# Designing a minibinder against a replicative DNA helicase

The target is a replicative DNA helicase from Xanthomonadaceae, possibly a single domain of it.

Target sequence: MRVPEDIHARVLELTRAIVDSYASADRKAAWELHAELREFCESTAAAGRDHPFLWETLADFTPDDRAAIELYKRALEQASLHGAATYEGSILLELAERHVTLGESALAYEYAVRADAVASGTDDLDLRRAISQFLLDNSVQDEEKPGSECNFPDAPPGPGAA

Starting binder: EDDDDGDSRDKEKIEELLELIKRLQKAYKALEEELEELEDELDDNDDDDDDEKEILKIMIEMIEAFMVFIERIIKRLKRFIKNFIDD

Co-folded model of the target and the binder:
């Protein structure tokens, strides 16, 4: 599923600026640029040009796991509307990964099983392999990340996750 | 290679993503150095000033959380590049 050139260019411009703000440790700029990216995604969707690329990208740059999950769900809706099974499978896997980070292993497994079902209808072998690997890792992983003993409440969640 | 339209734009998208990864890796290294300095400061603080120690611990926690976030973004950008190459 192809991303319109003007949408792609603007999203990359904003994400490049976000990365630059990380490189300079300017967290206020990072938050402001993230808000600009969100506003672009919202206005683009409101103009009838919605696309899974918008929400998947915004979610990727969203540190809070709960907020990112909501954005991946919006991306999933758009992928489903366009019949973009490779996007669907990839987004479902990302949802699973965020839920593992939150310690919600049963829900993560359910998303990964859905990802496997959707991706099995595609010829994207690397995606199918990644999903299978996730299922293997999270069937054996017992309790996710026990080696993070010094991390405070769920080390992977974004700073300020509630 | 069969056209200047699609393949050239995919190449540009991949190159932009690789550049983002490089900038994030640089940011990660800078945060590692900052974390080491703060951890050294915390260890050297034999002072009974609990407020200063608490501030240092909070700063360390924020940097560690941000480093995990950057690692996640880098992994996701690498997957995004792979999807362009394979598709």
């Amino acid at each position: 599923m192809r991303v319109p050139e003007d949408i792609h260019a603007r999203v990359l411009e904003l994400t490049r600026a976000i990365v630059d703000s990380y490189a300079s440790a300017d967290r206020k700029a990072a938050w402001e640029l993230h808000a600009e990216l969100r506003e672009f995604c919202e206005s683009t969707a409101a103009a009838g040009r919605d696309h899974p690329f918008l929400w998947e990208t915004l979610a990727d740059f969203t540190p809070d796991d709960r907020a990112a999950i909501e954005l991946y769900k919006r991306a999933l809706e758009q992928a489903s509307l366009h019949g973009a099974a490779t996007y669907e499978g990839s987004i479902l896997l990302e949802l699973a990964e965020r839920h593992v980070t939150l310690g919600e292993s049963a829900l993560a497994y359910e998303y990964a099983v859905r990802a496997d079902a959707v991706a099995s209808g595609t010829d994207d072998l690397d995606l199918r392999r990644a999903i299978s690997q996730f299922l293997l890792d999270n069937s054996v992983q017992d309790e996710e990340k026990p080696g993070s003993e010094c991390n405070f409440p769920d080390a992977p969640p974004g700073p300020g996750a509630a | 290679e069969d056209d200047d339209d699609g393949d050239s734009r995919d190449k540009e998208k991949i190159e932009e993503l690789l550049e983002l990864i490089k900038r994030l890796q640089k940011a990660y290294k800078a945060l590692e150095e900052e974390l080491e300095e703060l951890e050294d400061e915390l260890d050297d603080n034999d002072d009974d000033d609990d407020d200063e120690k608490e501030i240092l611990k909070i700063m360390i926690e924020m940097i560690e959380a941000f480093m995990v976030f950057i690692e996640r973004i880098i992994k996701r950008l690498k997957r995004f590049i792979k999807n362009f190459i394979d598709d």

Every structure and change in binding described here is computed rather than measured.

## Step 1: E16G, R72I, R76Y, R79F

Is binding to the target diminished in the variant carrying E16G, R72I, R76Y and R79F?

Prediction: Yes, diminished. The starting design remains the parent, the best so far and the base for the next swaps.

On the parent's second helix, Arg76 forms salt bridges with target Asp60 and Glu94, Arg79 also pairs with Glu94, and Arg72 lies against target Arg98. On the first helix, Glu16 touches target Leu12. The variant cannot be placed reliably. Stripping positive charge from beside an acidic patch is a plausible cause, though glycine may also loosen the first helix.

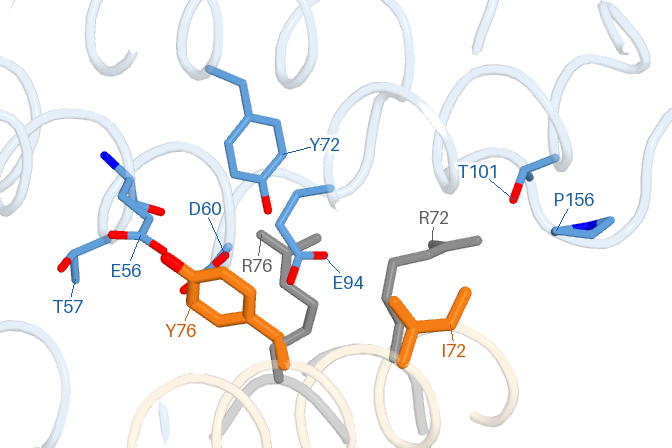
R76Y and R72I, laid onto the parent's pose near target Glu56, Asp60 and Glu94, with old side chains gray, new ones orange and target residues blue. Throughout, dashed lines are the polar contacts of just the one model drawn; the discussion ignores those that don't recur across predictions.

## Step 2: F69E, I73M, R76Y, R79L

Consider F69E, I73M, R76Y and R79L, all on the second helix. Do they raise, lower, or preserve binding?

Prediction: They lower it, and the parent stays.

Binder Phe69 normally nestles among target Tyr22, Phe61, Thr62 and Pro63, with Ile73 against Asp60 and Phe61. Glutamate puts a charge into that largely nonpolar site, while the salt-bridging arginines at 76 and 79 are again removed. Either could explain why no dependable pose emerges.

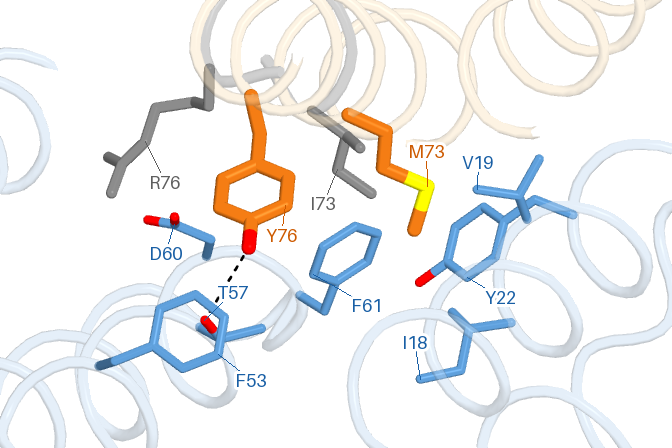
R76Y and I73M, with target Tyr22, Phe53, Thr57, Asp60 and Phe61.

## Step 3: I73L, R76K

Does pairing I73L with R76K favour binding or disfavour it?

Prediction: It favours binding, and this variant becomes the parent.

Binder Leu73 keeps isoleucine's contacts with target Asp60 and Phe61. Lys76 retains the salt bridges to target Asp60 and Glu94 and adds Glu56, suggesting that its compact charged tip fits well among these carboxylates. Nearby, binder Arg72 gains a salt bridge to target Glu97 and a hydrogen bond to Thr101. The swaps arrive together, so neither can claim the gain alone.

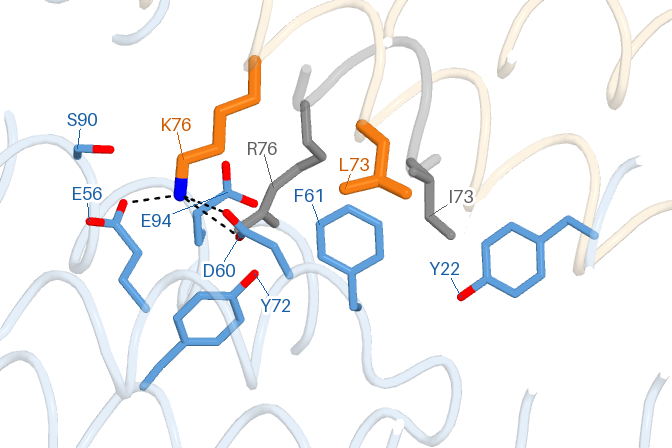
R76K and I73L, with target Glu56, Asp60, Phe61 and Glu94.

## Step 4: K13R, L20D, A30S, F66Y

Do K13R, L20D, A30S and F66Y together do anything to binding at all?

Prediction: Yes, they weaken it, so they are dropped.

On the first helix, Leu20 lies against target Arg16 and Val19. Aspartate forms a salt bridge with Arg16 but abandons Val19, and a solvent-exposed ion pair may be poor payment for nonpolar packing. Binder Arg13 loses touch with target His8, and Ser30 loses a marginal contact with Ala23. On the second helix, Tyr66 keeps target Tyr22 but not Pro63. The whole pose also shifts.

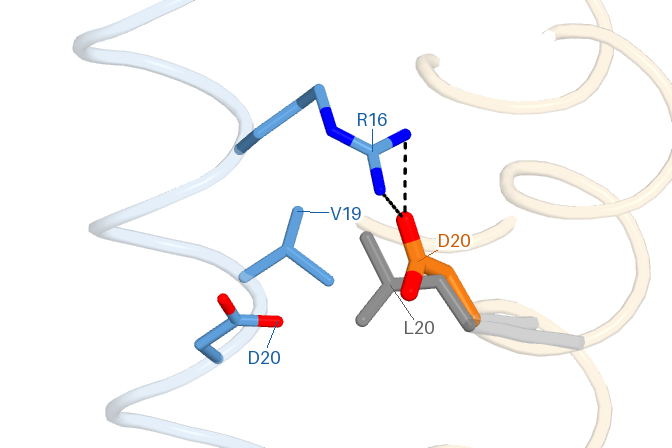
L20D beside target Arg16, Val19 and Asp20, with the parent laid onto the new pose.

## Step 5: D3P

Tell me whether D3P affects how the binder binds the target.

Prediction: It doesn't appear to, and the parent is retained.

Position 3 lies in the binder's N-terminal loop, where neither aspartate nor proline makes lasting contact with the target. Salt bridges from binder Arg72 to target Glu97 and from binder Lys82 to target Asp126 disappear without evident cost, so individual surface ion pairs deserve cautious reading.

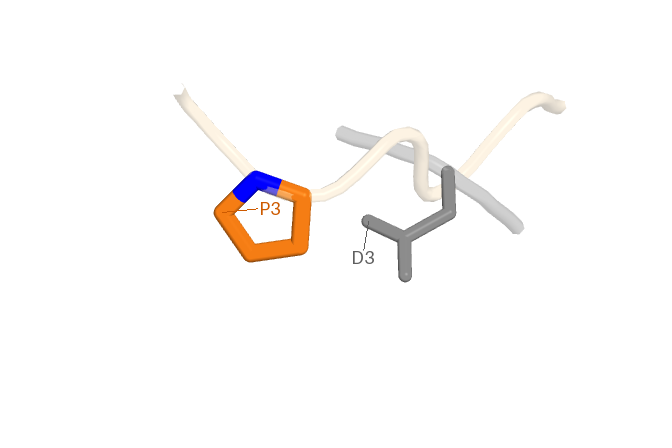
D3P, with the parent laid onto the new pose and no target residue close enough to draw.

## Step 6: I70T

Is binding diminished in the I70T variant?

Prediction: Yes, diminished. Isoleucine stays.

Binder Ile70, on the second helix, only grazes target Tyr22, and threonine loses even that. Yet the pose shifts, and first-helix contacts go too: binder Arg23 with target Arg16 and Asp20, and binder Ala27 with target Tyr22. The larger, nonpolar isoleucine may help hold the binder's helices in position, so a residue can matter with little direct contact.

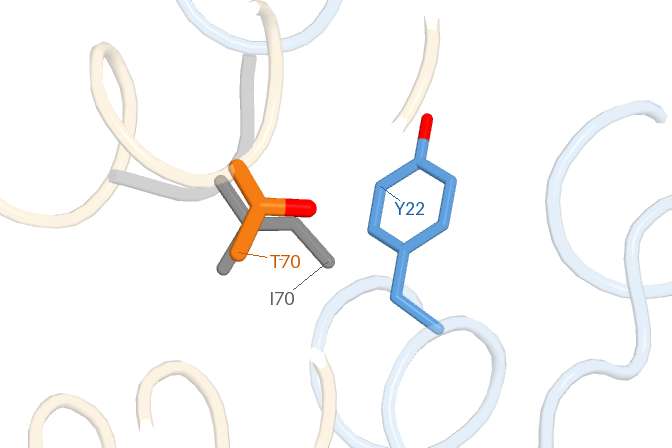
I70T beside target Tyr22.

## Step 7: F69H

Consider F69H. Does it raise, lower, or preserve binding?

Prediction: It raises it, giving a new parent.

Binder His69 keeps phenylalanine's packing with target Tyr22, Phe61, Thr62 and Pro63, gives up Asp60, and adds a hydrogen bond to Tyr22. This swap stands alone, so the gain is its own. A compact ring with a polar nitrogen seems to suit the site. Neighbouring binder Arg72 also changes salt-bridge partner, from target Glu97 to Asp65.

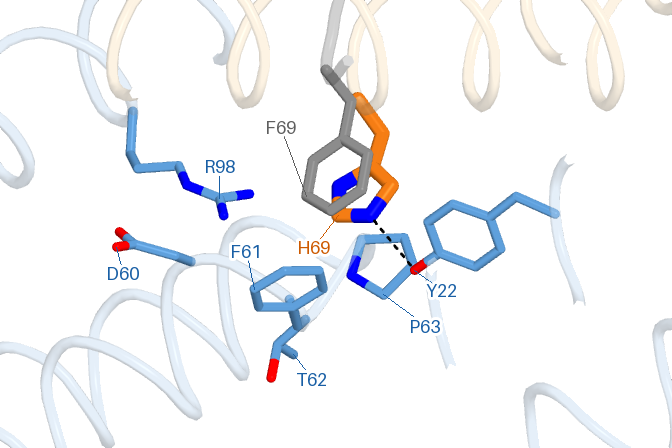
F69H among target Tyr22, Asp60, Phe61, Thr62 and Pro63.

## Step 8: D2Y, H69Y

Does combining D2Y with H69Y favour binding or disfavour it?

Prediction: It disfavours binding, and the parent keeps His69.

Binder Tyr69 preserves the packing and the hydrogen bond to target Tyr22, and even adds one to the backbone of Asp60. Loop position 2 stays clear of the target either way. Binder Arg23 loses packing with target Asp20, as does binder Arg72 with target Arg98, but the contacts do not really explain the decline. Evidently an extra hydrogen bond is no guarantee.

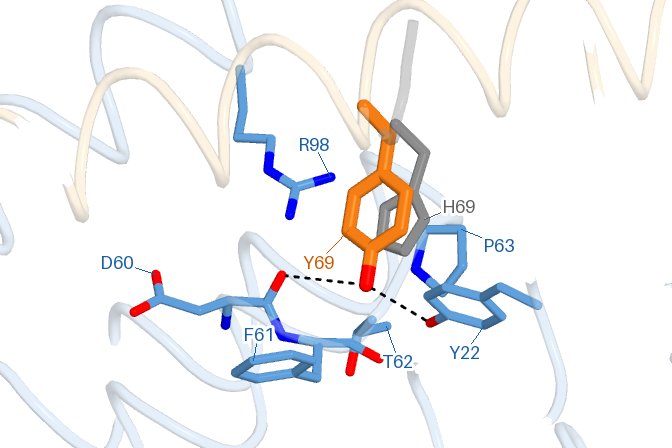
H69Y among target Tyr22, Asp60, Phe61, Thr62 and Pro63.

## Step 9: D2E, R72E, L73F, K75R

Do D2E, R72E, L73F and K75R do anything to binding at all?

Prediction: Yes, they weaken it greatly, and all are discarded.

The variant has no trustworthy pose. In the parent, Arg72 pairs with target Asp65 and hydrogen-bonds to Thr101, while Lys75 pairs with Glu97. Glutamate at 72 might welcome target Arg98, but would be repelled by the surrounding acids. Phenylalanine at 73 may crowd target Asp60 and Phe61. The conservative loop swap D2E is the least likely culprit.

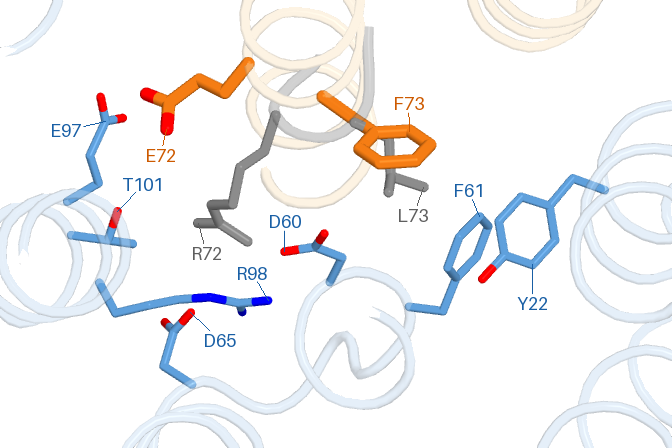
R72E and L73F, laid onto the parent's pose near target Asp60, Phe61, Asp65, Arg98 and Thr101.

## Step 10: K75R

Tell me whether K75R alone affects how the binder binds the target.

Prediction: It seems to: binding weakens, so lysine stays.

Either residue at this second-helix position forms a salt bridge with target Glu97. With arginine, however, binder Arg72 loses its hydrogen bond to target Thr101, and binder Phe66 parts from target Pro63. Perhaps the broader guanidinium group disturbs its neighbours. Preserving a charge need not preserve the fit.

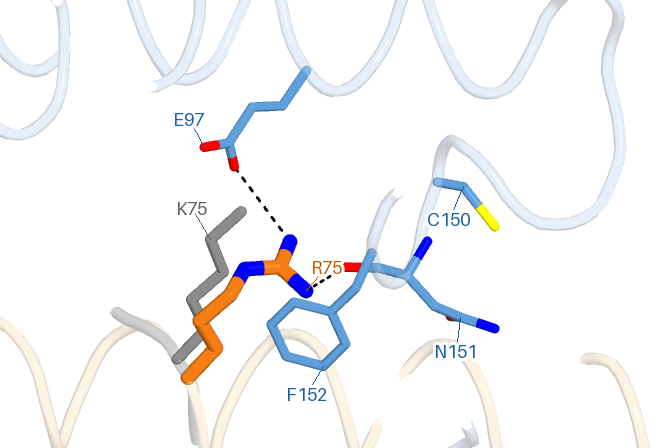
K75R, with target Glu97, Cys150, Asn151 and Phe152.

## Step 11: L24M, R72W

Is binding diminished in the variant with L24M and R72W?

Prediction: Yes, sharply diminished. The parent stands.

On the parent's first helix, Leu24 rests against target Val19 and Tyr22, and methionine is a fairly mild substitute. Tryptophan at 72 is more drastic, being bulky and unable to form a salt bridge with target Asp65. As in both earlier variants lacking Arg72, no reliable pose is found. That implicates the arginine, although it is never swapped alone.

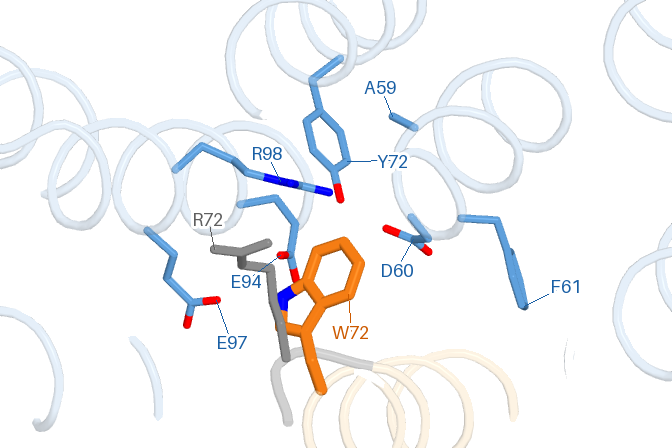
R72W, with target Asp60, Phe61, Glu94, Glu97 and Arg98.

## Step 12: L17Y, R79Q, N83R, D86R

Consider L17Y, R79Q, N83R and D86R. Do they raise, lower, or preserve binding?

Prediction: They raise it, and all are carried forward.

On the first helix, Leu17 has no lasting target contact, whereas Tyr17 reaches target His8 and Leu12 and hydrogen-bonds to His8. On the second, Arg83 trades asparagine's bonds to target Asp124 and Asp126 for a salt bridge with Glu56, a hydrogen bond to Ser90 and packing against Thr86 and Tyr87.

Binder Gln79 gives up the salt bridge to target Glu94, so that pairing is dispensable here. D86R forfeits a salt bridge to target Arg129 but removes a negative charge near Asp126. The pose shifts, and the credit cannot be divided among the swaps.

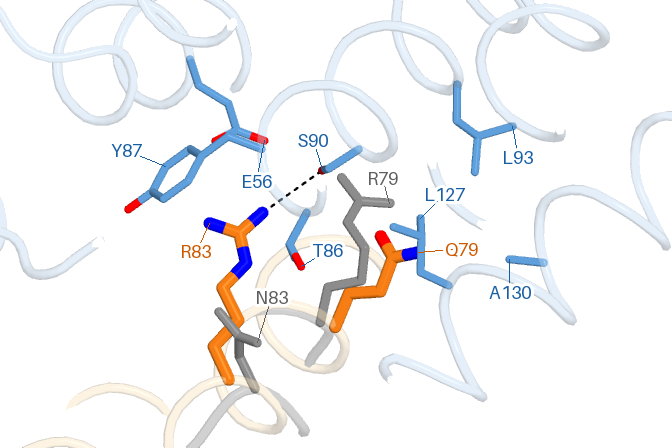
N83R and R79Q near target Glu56, Thr86, Tyr87 and Ser90, with the parent laid onto the new pose.

## Step 13: L20K, L24Y

Does pairing L20K with L24Y favour binding or disfavour it?

Prediction: It strongly disfavours binding, and both leucines stay.

These first-helix leucines flank target Val19, with Leu20 also touching Arg16 and Leu24 touching Tyr22. Lysine would bring a positive charge beside target Arg16, and tyrosine may be too large for the space. The variant finds no convincing pose. Together with step 4, this suggests that a charge of either sign is unwelcome at binder position 20.

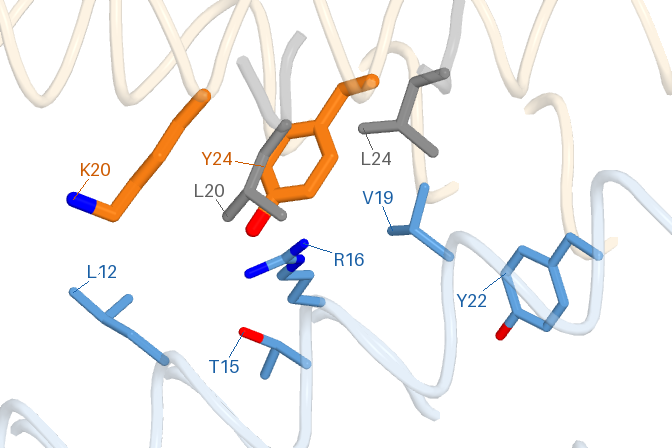
L20K and L24Y, with target Leu12, Thr15, Arg16, Val19 and Tyr22.

## Step 14: K13F, R23K, E34W, F84I

Do K13F, R23K, E34W and F84I do anything to binding at all?

Prediction: Yes, they strengthen it, and the variant becomes the parent.

Binder Phe13 surrenders lysine's salt bridge to target Glu5 but spreads across Glu5, His8, Ala9 and Leu12 on the target's first helix. Binder Lys23 keeps arginine's contact with target Val19 and salt bridge to Asp20, Ile84 still meets target His8, and Trp34 makes no sustained contact. Broader nonpolar coverage at 13 is the likeliest explanation, though no variant isolates it.

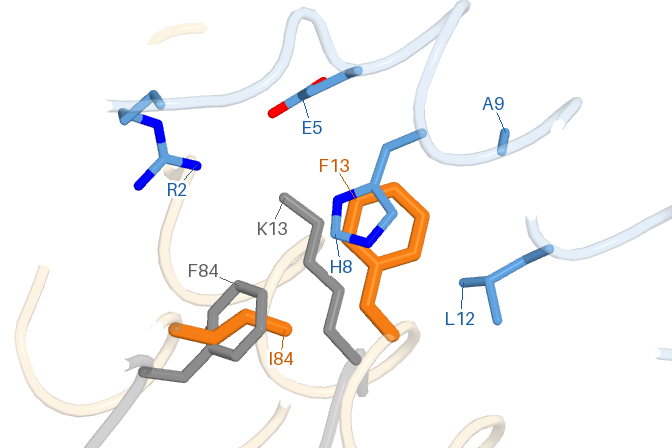
K13F and F84I, with target Glu5, His8, Ala9 and Leu12.

## Step 15: R9I, E19F, R86E, D87E

Tell me whether R9I, E19F, R86E and D87E affect how the binder binds the target.

Prediction: They don't appear to, so the parent is kept.

On the first helix, Ile9 touches target Glu5 as arginine does, and Phe19 gains contact with target Arg16. At the C-terminal end, Glu86 brings a like charge near target Asp124, while Glu87, like aspartate, only brushes the target's N-terminus. Small gains and losses may cancel, or these peripheral positions may simply matter little.

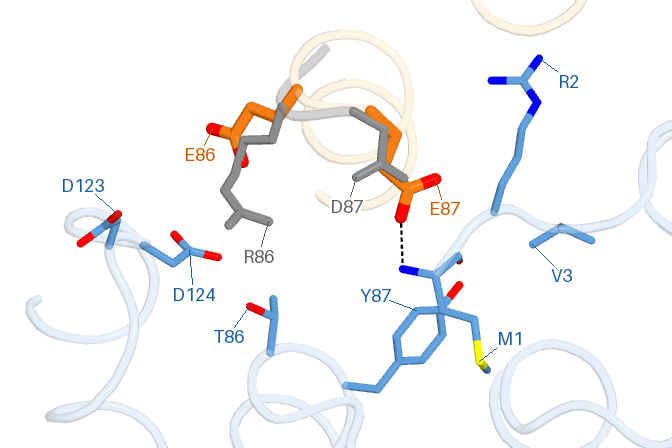
D87E and R86E, with target Met1, Arg2, Val3, Asp123 and Asp124.

## The resulting design

The best design overall comes from step 14 and combines the swaps of steps 3, 7, 12 and 14. It is predicted to bind far better than the start, with a confidently modelled interface.

Final binder: EDDDDGDSRDKEFIEEYLELIKKLQKAYKALEEWLEELEDELDDNDDDDDDEKEILKIMIEMIEAFMVHIERLIKKLKQFIKRIIRD

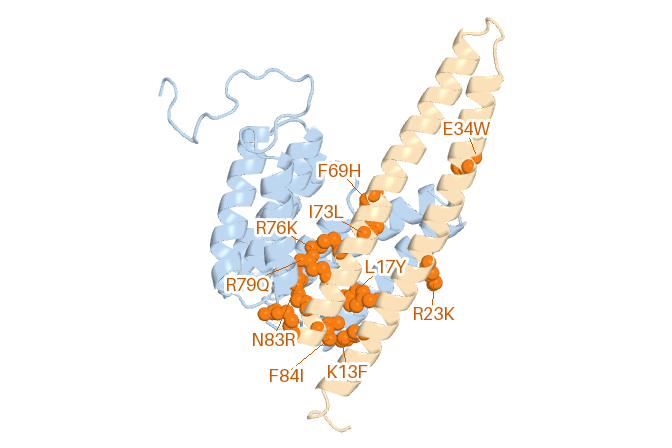
The final complex, with the target pale blue, the binder pale orange and side chains that differ from the start as orange spheres.

## What this target wants

Along the binder's first helix, the predictions favour nonpolar coverage: Phe13 and Tyr17 over target His8 and Leu12, and Leu20 and Leu24 around target Val19. A positive residue at binder position 23 pairs with target Asp20.

On the second helix, they favour His69 to pack and hydrogen-bond with target Tyr22, supported by nonpolar Phe66, Ile70 and Leu73, with binder Phe80 against target Phe53. The target's acids call for well-placed positive charges on the binder: Arg72 for Asp65, Lys75 for Glu97, Lys76 for Glu56, Asp60 and Glu94, and Arg83 for Glu56. Position 79 can be neutral.

The clearest things to avoid, each tested alone, are threonine at binder position 70 and arginine at 75. Combined swaps also argue against charge at 20, glutamate or tyrosine at 69, an aromatic ring at 24 or 73, and loss of positive charge at 72 or 76. Changes near the binder's termini show little predicted benefit by themselves.